The starting design is an 80-residue minibinder set against a bacterial protein of the NAD-dependent epimerase/dehydratase family. The structures and binding effects described here are all computed, and experiments could show something different.

Target sequence: MNIIIKNYNLRKFIFRLPTIYNYSPYHYYYPNGKKTKRPLYQMIEKAEKGEDIELWGDPNYSKDMVYVDDFSQMLCKAVLVDRDQGFYNIGTGIPVTLKQQIETIIEVFSPHEKKSNIIYMPHKPYGGGFLMDISNAKSELGYEPKYDCKKLFEAYKVEMNIKRFDQLRVK

Starting binder sequence: GFTPEDVEELRELLLEASDMSQNIELVEPLDDNITVEETDEATIAVLDVEVNGQRVIIRIEKDNTGPDPDDATYEAELYV

Computed backbone of the complex, before any changes:
Amino acid sequence: MNIIIKNYNLRKFIFRLPTIYNYSPYHYYYPNGKKTKRPLYQMIEKAEKGEDIELWGDPNYSKDMVYVDDFSQMLCKAVLVDRDQGFYNIGTGIPVTLKQQIETIIEVFSPHEKKSNIIYMPHKPYGGGFLMDISNAKSELGYEPKYDCKKLFEAYKVEMNIKRFDQLRVK
Amino acid sequence: GFTPEDVEELRELLLEASDMSQNIELVEPLDDNITVEETDEATIAVLDVEVNGQRVIIRIEKDNTGPDPDDATYEAELYV
């Protein structure tokens, strides 16, 4: 509750986003206080080991997957734009199905000689996704998303291997 | 205006702020201009810096009320 006091003569831009994807060394979260492994990290770990990966629900369920560098591109363009205000949805505008997501993870992360198999579990529930209309960001900011699903996971893997945060952030 | 070097500096700070909005378990941010607050409802990262004489404030809020942190939605506010 502190943003109101800092906006004298400043331009204001509001962005709605789906999930922002980036590698994080923090592989757990704590729903209701219980230490639980993050589902995306678990899936990538299984792919690295060539272990079976469960696809729950409808494999054609889709969502918009935004890589952090595209989010950063959009913010930097908003800093530079000659506008007093704006309201933007952020995304790629291109749906990625759950099947496409898992196939891409296997392609990027599984060893060539031991690729994971997909185990379809259509009876298990899976949440829906949505597609963002990004036409306003494209036209007003010149926003040009550069990361499709494959480039997203390739960049994720690079960040994972660099270990950018290992030396500076530990709890 | 911003030089290419100014834009790159801002991009690196925004990437860090975005990462911190996803996690409360960081011991220290890489940059002292970033603060993080977490509640059961949201994780909020705020970057407040001056770049080339211009103030830049970004507030990134991650919604923690959903069942999957890898499907959380976000809202960002930029003041510049």

The binder's fourth strand pairs with a target strand, with binder Tyr74, Ala76, Leu78 and Val80 making backbone hydrogen bonds to target Leu17, Phe15, Phe13 and Arg11 respectively. The loop leading into that strand meets target Thr19, Leu40 and Lys63. The binder's first helix lies along the target helix running from Val68 to Leu80, and its far end reaches target Ser24, Tyr26 and Phe165. Each variant is made from the best design so far, called the parent, and all mutations are in the binder.

Relative to the parent, Asp70Tyr is predicted to bind worse. In the loop before the fourth strand, Asp70 hydrogen bonds to the backbone of target Leu40 and, through its own backbone, to target Thr19. Tyrosine gives up both bonds and rests on target Arg38 and Pro39 as the pose shifts. The ring seems a poor substitute for a short polar anchor, and Asp70 stays.

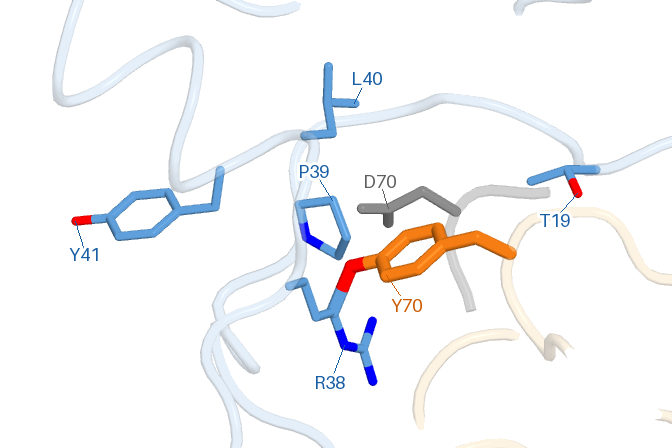
Asp70Tyr is shown near target Thr19, Arg38, Pro39 and Leu40, with the old side chain in gray, the new one in orange and target residues in blue. Here and below, any dashes link polar atoms that lie close in one sampled model; only those that persist from model to model count as bonds in the text.

Tyr79Asp, in the fourth strand, lowers predicted affinity. The tyrosine lies against target Ile3, Leu10 and Lys12, whereas aspartate keeps Leu10, loses Ile3 and forms a salt bridge with Lys12. The new charge pair apparently does not repay the loss of a broad aromatic surface, so the mutation is dropped.

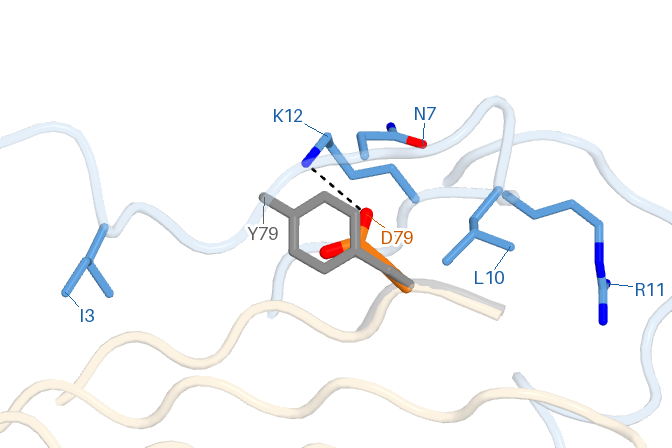
Tyr79Asp is shown with target Ile3, Leu10 and Lys12.

With Leu14Ile, Lys62Thr and Tyr74Phe, the binder is expected to grip the target about as well as before. Helix residue 14 adds target Phe71 and Ser72 to its contact with Leu75, and threonine removes a positive charge from beside target Arg38. Binder Phe74 preserves the strand pairing while trading target Ile20 for Pro18. These changes may be individually small or may cancel, and the parent is retained.

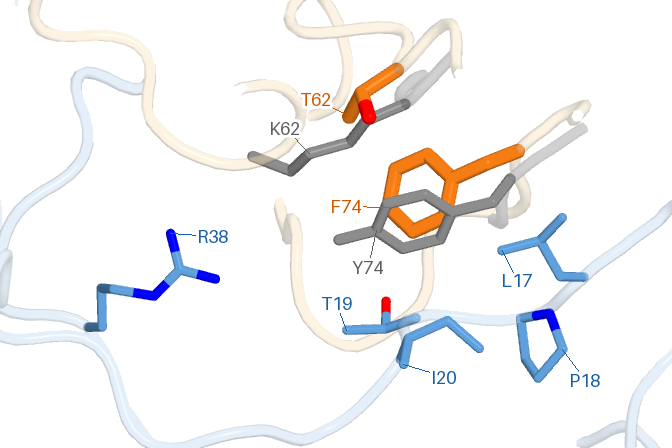
Tyr74Phe and Lys62Thr are shown with target Leu17, Pro18, Thr19, Ile20 and Arg38.

Compared with the parent, a variant carrying Glu16Val, Pro29Leu and Leu30Glu is predicted to bind about the same. Positions 16 and 29 make no lasting contact before or after mutation. Glutamate at loop position 30 loses the leucine's packing against target Phe165 and Leu168, which suggests that this contact contributes little here. None of the three is kept.

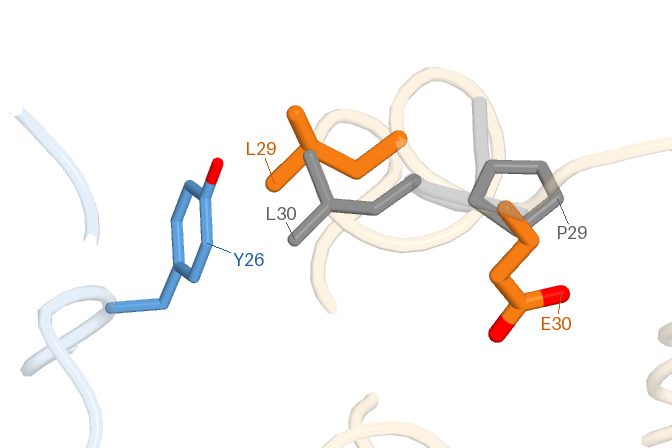
Leu30Glu and Pro29Leu are shown near target Tyr26, with the old binder overlaid on the new pose.

Glu77Asn leaves computed affinity essentially flat. Although the position belongs to the pairing strand, either side chain only grazes target Lys12, Phe13 and Ile14. Its negative charge therefore appears dispensable, and the parent is unchanged.

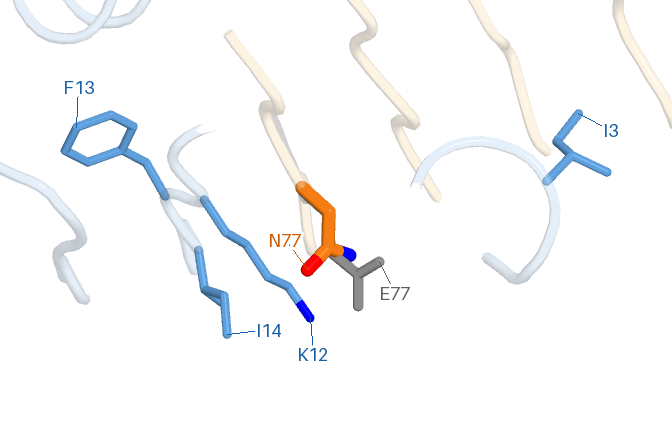
Glu77Asn is shown beside target Lys12, Phe13 and Ile14.

With Asn23His, the modelled grip on the target is about the same. Near the end of the binder helix, histidine reproduces the asparagine's hydrogen bond to target Ser24 and its contact with target Tyr26, adding some packing against that serine. The two polar side chains seem to do much the same job, and Asn23 remains.

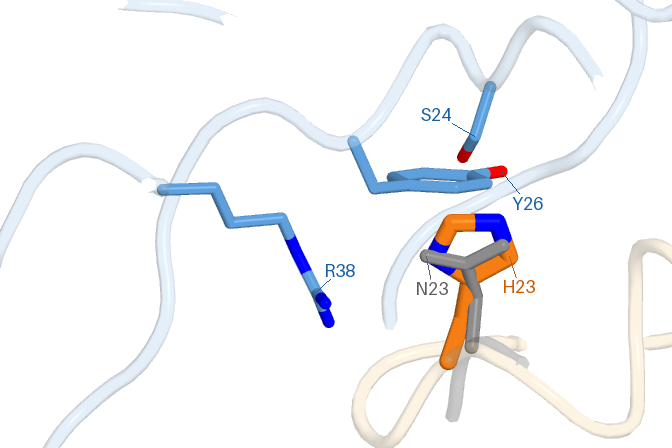
Asn23His is shown with target Ser24 and Tyr26.

Against the parent, Ser18Ile is predicted to bind better. The local contacts do not explain why, since the serine touches target Phe71 and the isoleucine has no consistent partner. The pose shifts, however, and the helix presents different residues: binder Leu13 sits against target Ile20, Asn22, Val68 and Phe71, while binder Leu15 and Glu16 meet target Phe165. Binder Asn23 loses its bond to target Ser24. The gain may come from this reseating, and the variant becomes the parent.

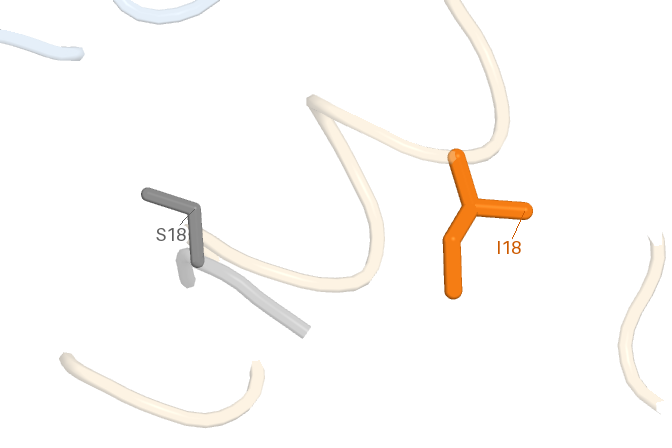
Ser18Ile is shown with the old binder overlaid on the new pose and no target residue near enough to draw.

Asp71Asn brings predicted affinity down. The loop aspartate forms a salt bridge with target Lys63 and a backbone hydrogen bond to target Thr19. Asparagine makes only a hydrogen bond to the lysine, and the pose moves. Because the two side chains are close in size, the missing charge is the likely cause. Asp71 is kept.

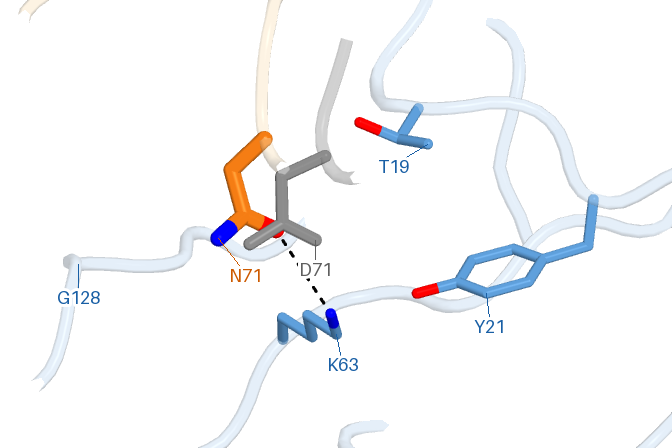
Asp71Asn is shown with target Thr19 and Lys63.

With Leu13Tyr, Asn23Trp and Tyr74Ile, the binder is predicted to hold the target about as firmly as the parent does. In a shifted pose, Tyr13 loses the leucine's contacts, while Trp23 hydrogen bonds to target Ser24 and spreads over target Pro25, Tyr26, Phe165 and Leu168. Binder Ile74 keeps the tyrosine's partners, target Leu17, Thr19 and Ile20. A gain at one part of the helix may offset a loss at another, but the variant cannot separate them and is not carried forward.

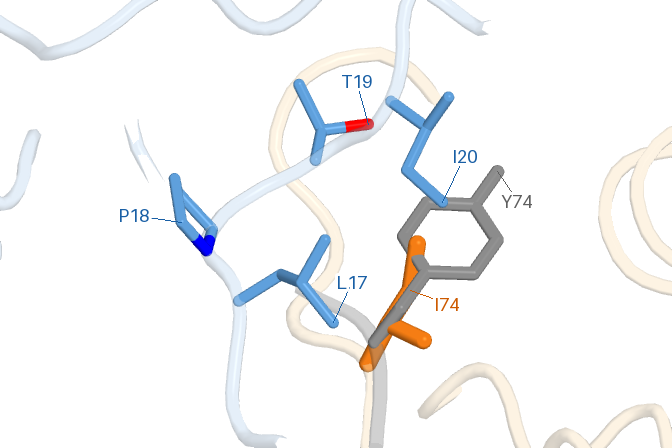
Tyr74Ile is shown against target Leu17, Thr19 and Ile20.

Relative to the parent, Val80Ile is expected to bind worse. The terminal residue keeps its backbone bond to target Arg11, but its side chain leaves target Phe13 for target Val79 and the pose shifts. Both residues are hydrophobic and branched, so the end of the strand appears sensitive to exact fit. Val80 stays.

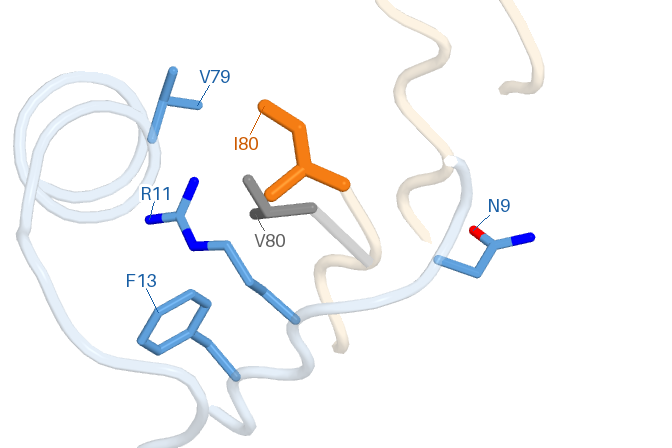
Val80Ile is shown with target Arg11, Phe13 and Val79.

Leu78Asn causes a steep fall in computed affinity. The leucine pairs with the backbone of target Phe13 and rests its side chain on target Phe15 and Leu75, linking the target's strand and helix. With asparagine the binder adopts a different pose, in which this residue merely brushes target Trp56. A polar amide probably cannot support the hydrophobic seam beside the paired strands, and the mutation is discarded.

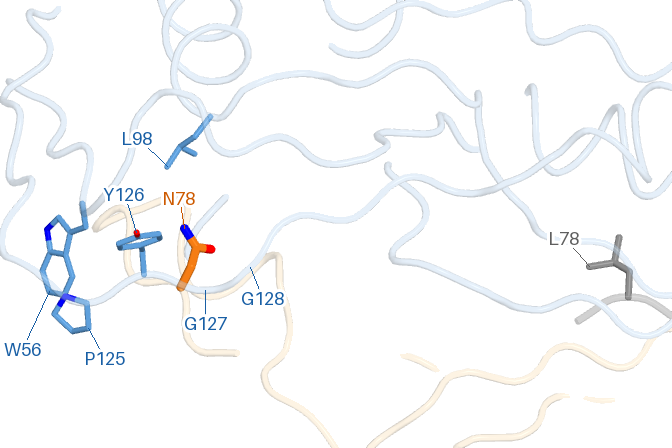
Leu78Asn is shown near target Trp56, Leu98 and Tyr126, with the old binder overlaid on the new pose.

With Glu75Arg, the predicted grip is much the same. Both side chains lie against target Ile14 from the fourth strand, presumably using their aliphatic stems. That would explain why reversing the charge matters so little. The parent stands.

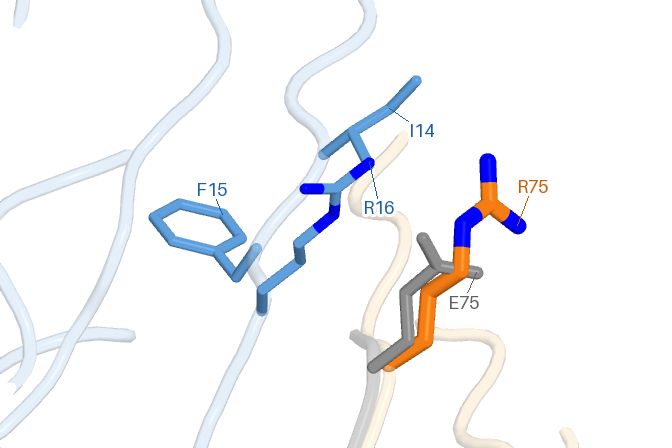
Glu75Arg is shown beside target Ile14, Phe15 and Arg16.

Compared with the parent, Leu13Asn is predicted to bind far worse. The helix leucine occupies the largely nonpolar patch formed by target Ile20, Asn22, Val68 and Phe71. Asparagine only skims target Asn22, Ser72 and Arg164 in a shifted pose, so lost hydrophobic packing is the likely cost. The earlier Tyr13 variant loses that packing without a net penalty, perhaps because its other mutations compensate. Leu13 is retained.

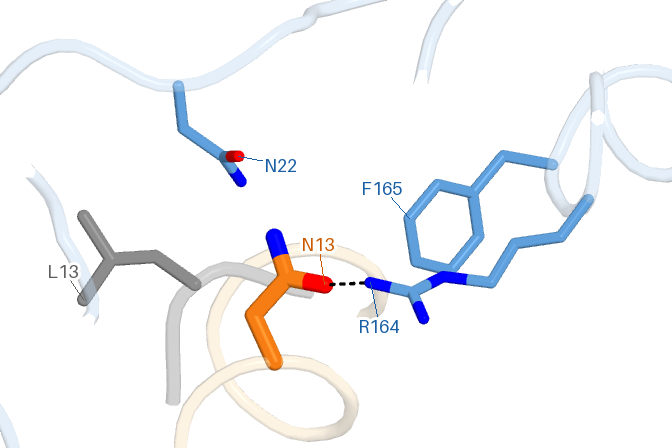
Leu13Asn is shown near target Asn22, Arg164 and Phe165, with the old binder overlaid on the new pose.

Together, Leu15Val, Arg55Lys and Val80Glu send predicted affinity sharply down. As the pose shifts, helix residue 15 moves from target Phe165 to target Asn22 and Val68, while position 55 has no stable contact in either form. Binder Glu80 gains a salt bridge with target Arg11 but loses target Phe13. That loss echoes Val80Ile, although the decline cannot be assigned to any one mutation. All three are dropped.

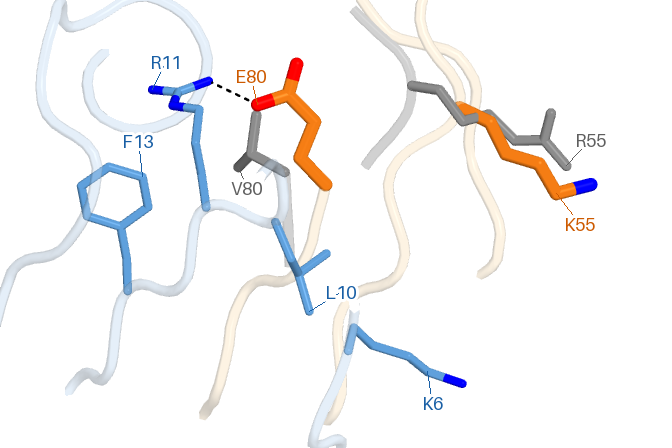
Val80Glu and Arg55Lys are shown with target Lys6, Leu10, Arg11 and Phe13.

With Leu13Gln, the binder's modelled grip is far weaker. Glutamine finds hydrogen bonds to target Asn22 and the backbone of target Tyr23, yet the leucine's packing disappears and the pose shifts. Polar groups must shed water to form such bonds, which may be why they fail to replace a nonpolar contact here. Leu13 again stays.

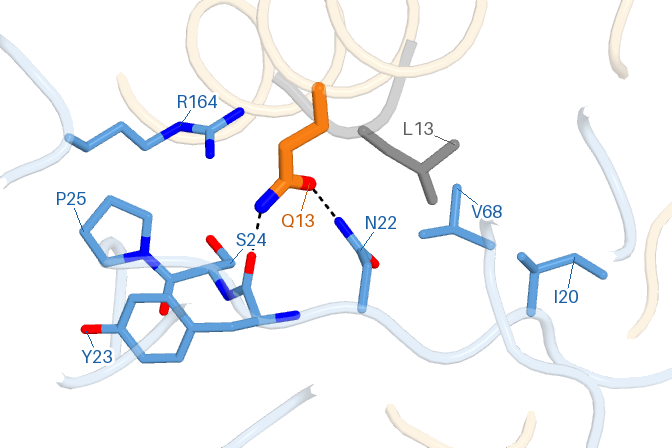
Leu13Gln is shown with target Ile20, Asn22, Tyr23 and Val68.

Against the parent, Tyr74Ser is expected to bind worse. Serine maintains the backbone bond and contact with target Leu17 but no longer reaches target Thr19 or Ile20, and the pose moves. Phenylalanine and isoleucine are both tolerated here in combined variants, so nonpolar bulk seems more important than a hydroxyl group. The parent keeps Tyr74.

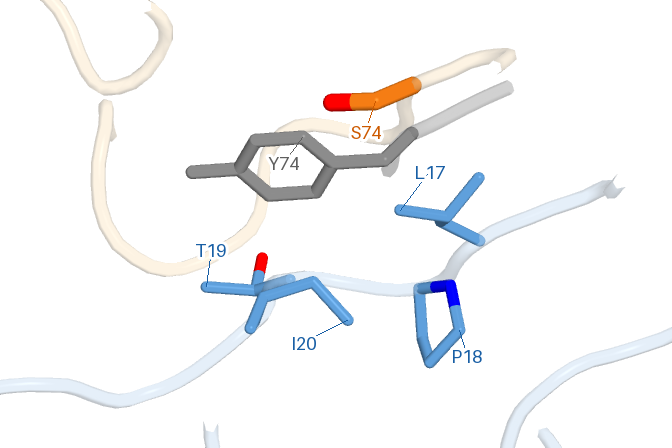
Tyr74Ser is shown with target Leu17, Thr19 and Ile20.

Ile58Phe raises predicted affinity. From the third strand, isoleucine touches only target Leu75, whereas phenylalanine also reaches target Phe71. The pose adjusts, bringing binder Val7, Arg11 and Leu15 against target Leu80, Cys76 and Ser72 respectively, while binder Ile60 leaves target Phe71. The larger ring plausibly fills the space over this hydrophobic helix face more completely. This variant, which also carries Ser18Ile, becomes the parent.

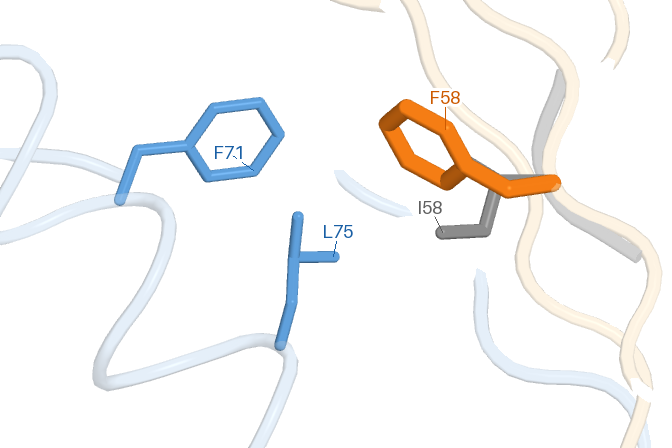
Ile58Phe is shown against target Phe71 and Leu75.

With Asp19Phe, Ile24Gly and Glu50Thr, the binder is predicted to grip the target better. Helix residue 19 exchanges a hydrogen bond to target Asn22 and a salt bridge with target Arg164 for packing against target Ser24, Pro25, Phe165 and Leu168. Binder Gly24 makes a backbone hydrogen bond to target Lys171, where isoleucine has no regular contact. Position 50, in the second strand, stays out of the interface. Aromatic packing and a more adaptable helix end could both contribute, but neither is tested alone. All three mutations are kept.

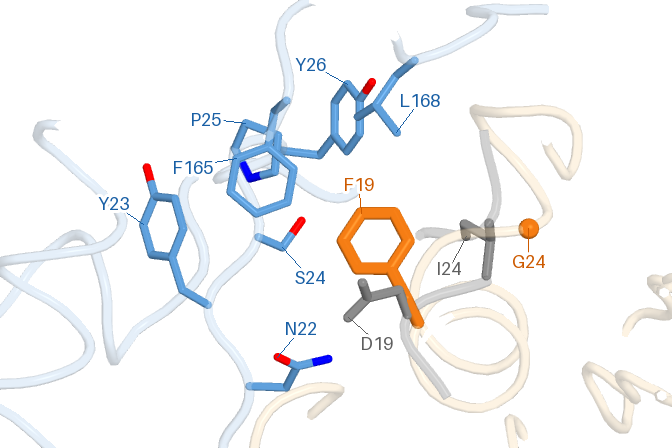
Asp19Phe and Ile24Gly are shown with target Asn22, Ser24, Pro25, Phe165 and Leu168.

The best design overall combines Ser18Ile, Asp19Phe, Ile24Gly, Glu50Thr and Ile58Phe. It is predicted to bind far better than the starting design, and its interface is modelled with confidence.

Final binder sequence: GFTPEDVEELRELLLEAIFMSQNGELVEPLDDNITVEETDEATIAVLDVTVNGQRVIFRIEKDNTGPDPDDATYEAELYV

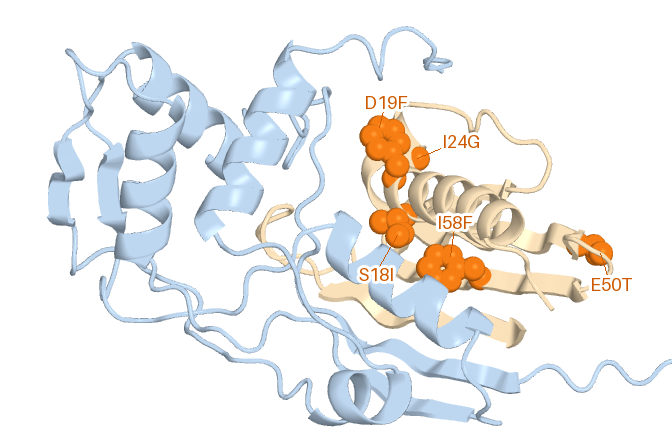
The whole final complex is shown with the target in pale blue, the binder in pale orange and the side chains that differ from the start as orange spheres.

The predictions favor a binder that pairs with the target strand from Arg11 to Leu17 and supports that pairing with well-fitted nonpolar side chains. On the binder, this means a bulky residue at 74, leucine at 78, tyrosine over aspartate at 79 and valine at 80, while 75 and 77 tolerate the changes tried. The preceding loop does best with aspartates at 70 and 71, which engage the backbone of target Leu40 and the charge of target Lys63.

Beyond the strand, the models favor hydrophobic cover. In the final pose, binder Phe58 lies on target Phe71 and Leu75, binder Ile18 on target Val68 and Phe71, and binder Phe19 on target Pro25, Phe165 and Leu168. The backbones of binder Gly24, Leu26 and Glu28 also bond to the target's tail at Arg169 and Lys171. The changes to avoid are polar amides at binder positions 78 and 13, although Leu13 makes its contacts in an intermediate pose and not in the final one. Trading packing at 79 or 80 for a salt bridge also accompanies weaker predicted binding.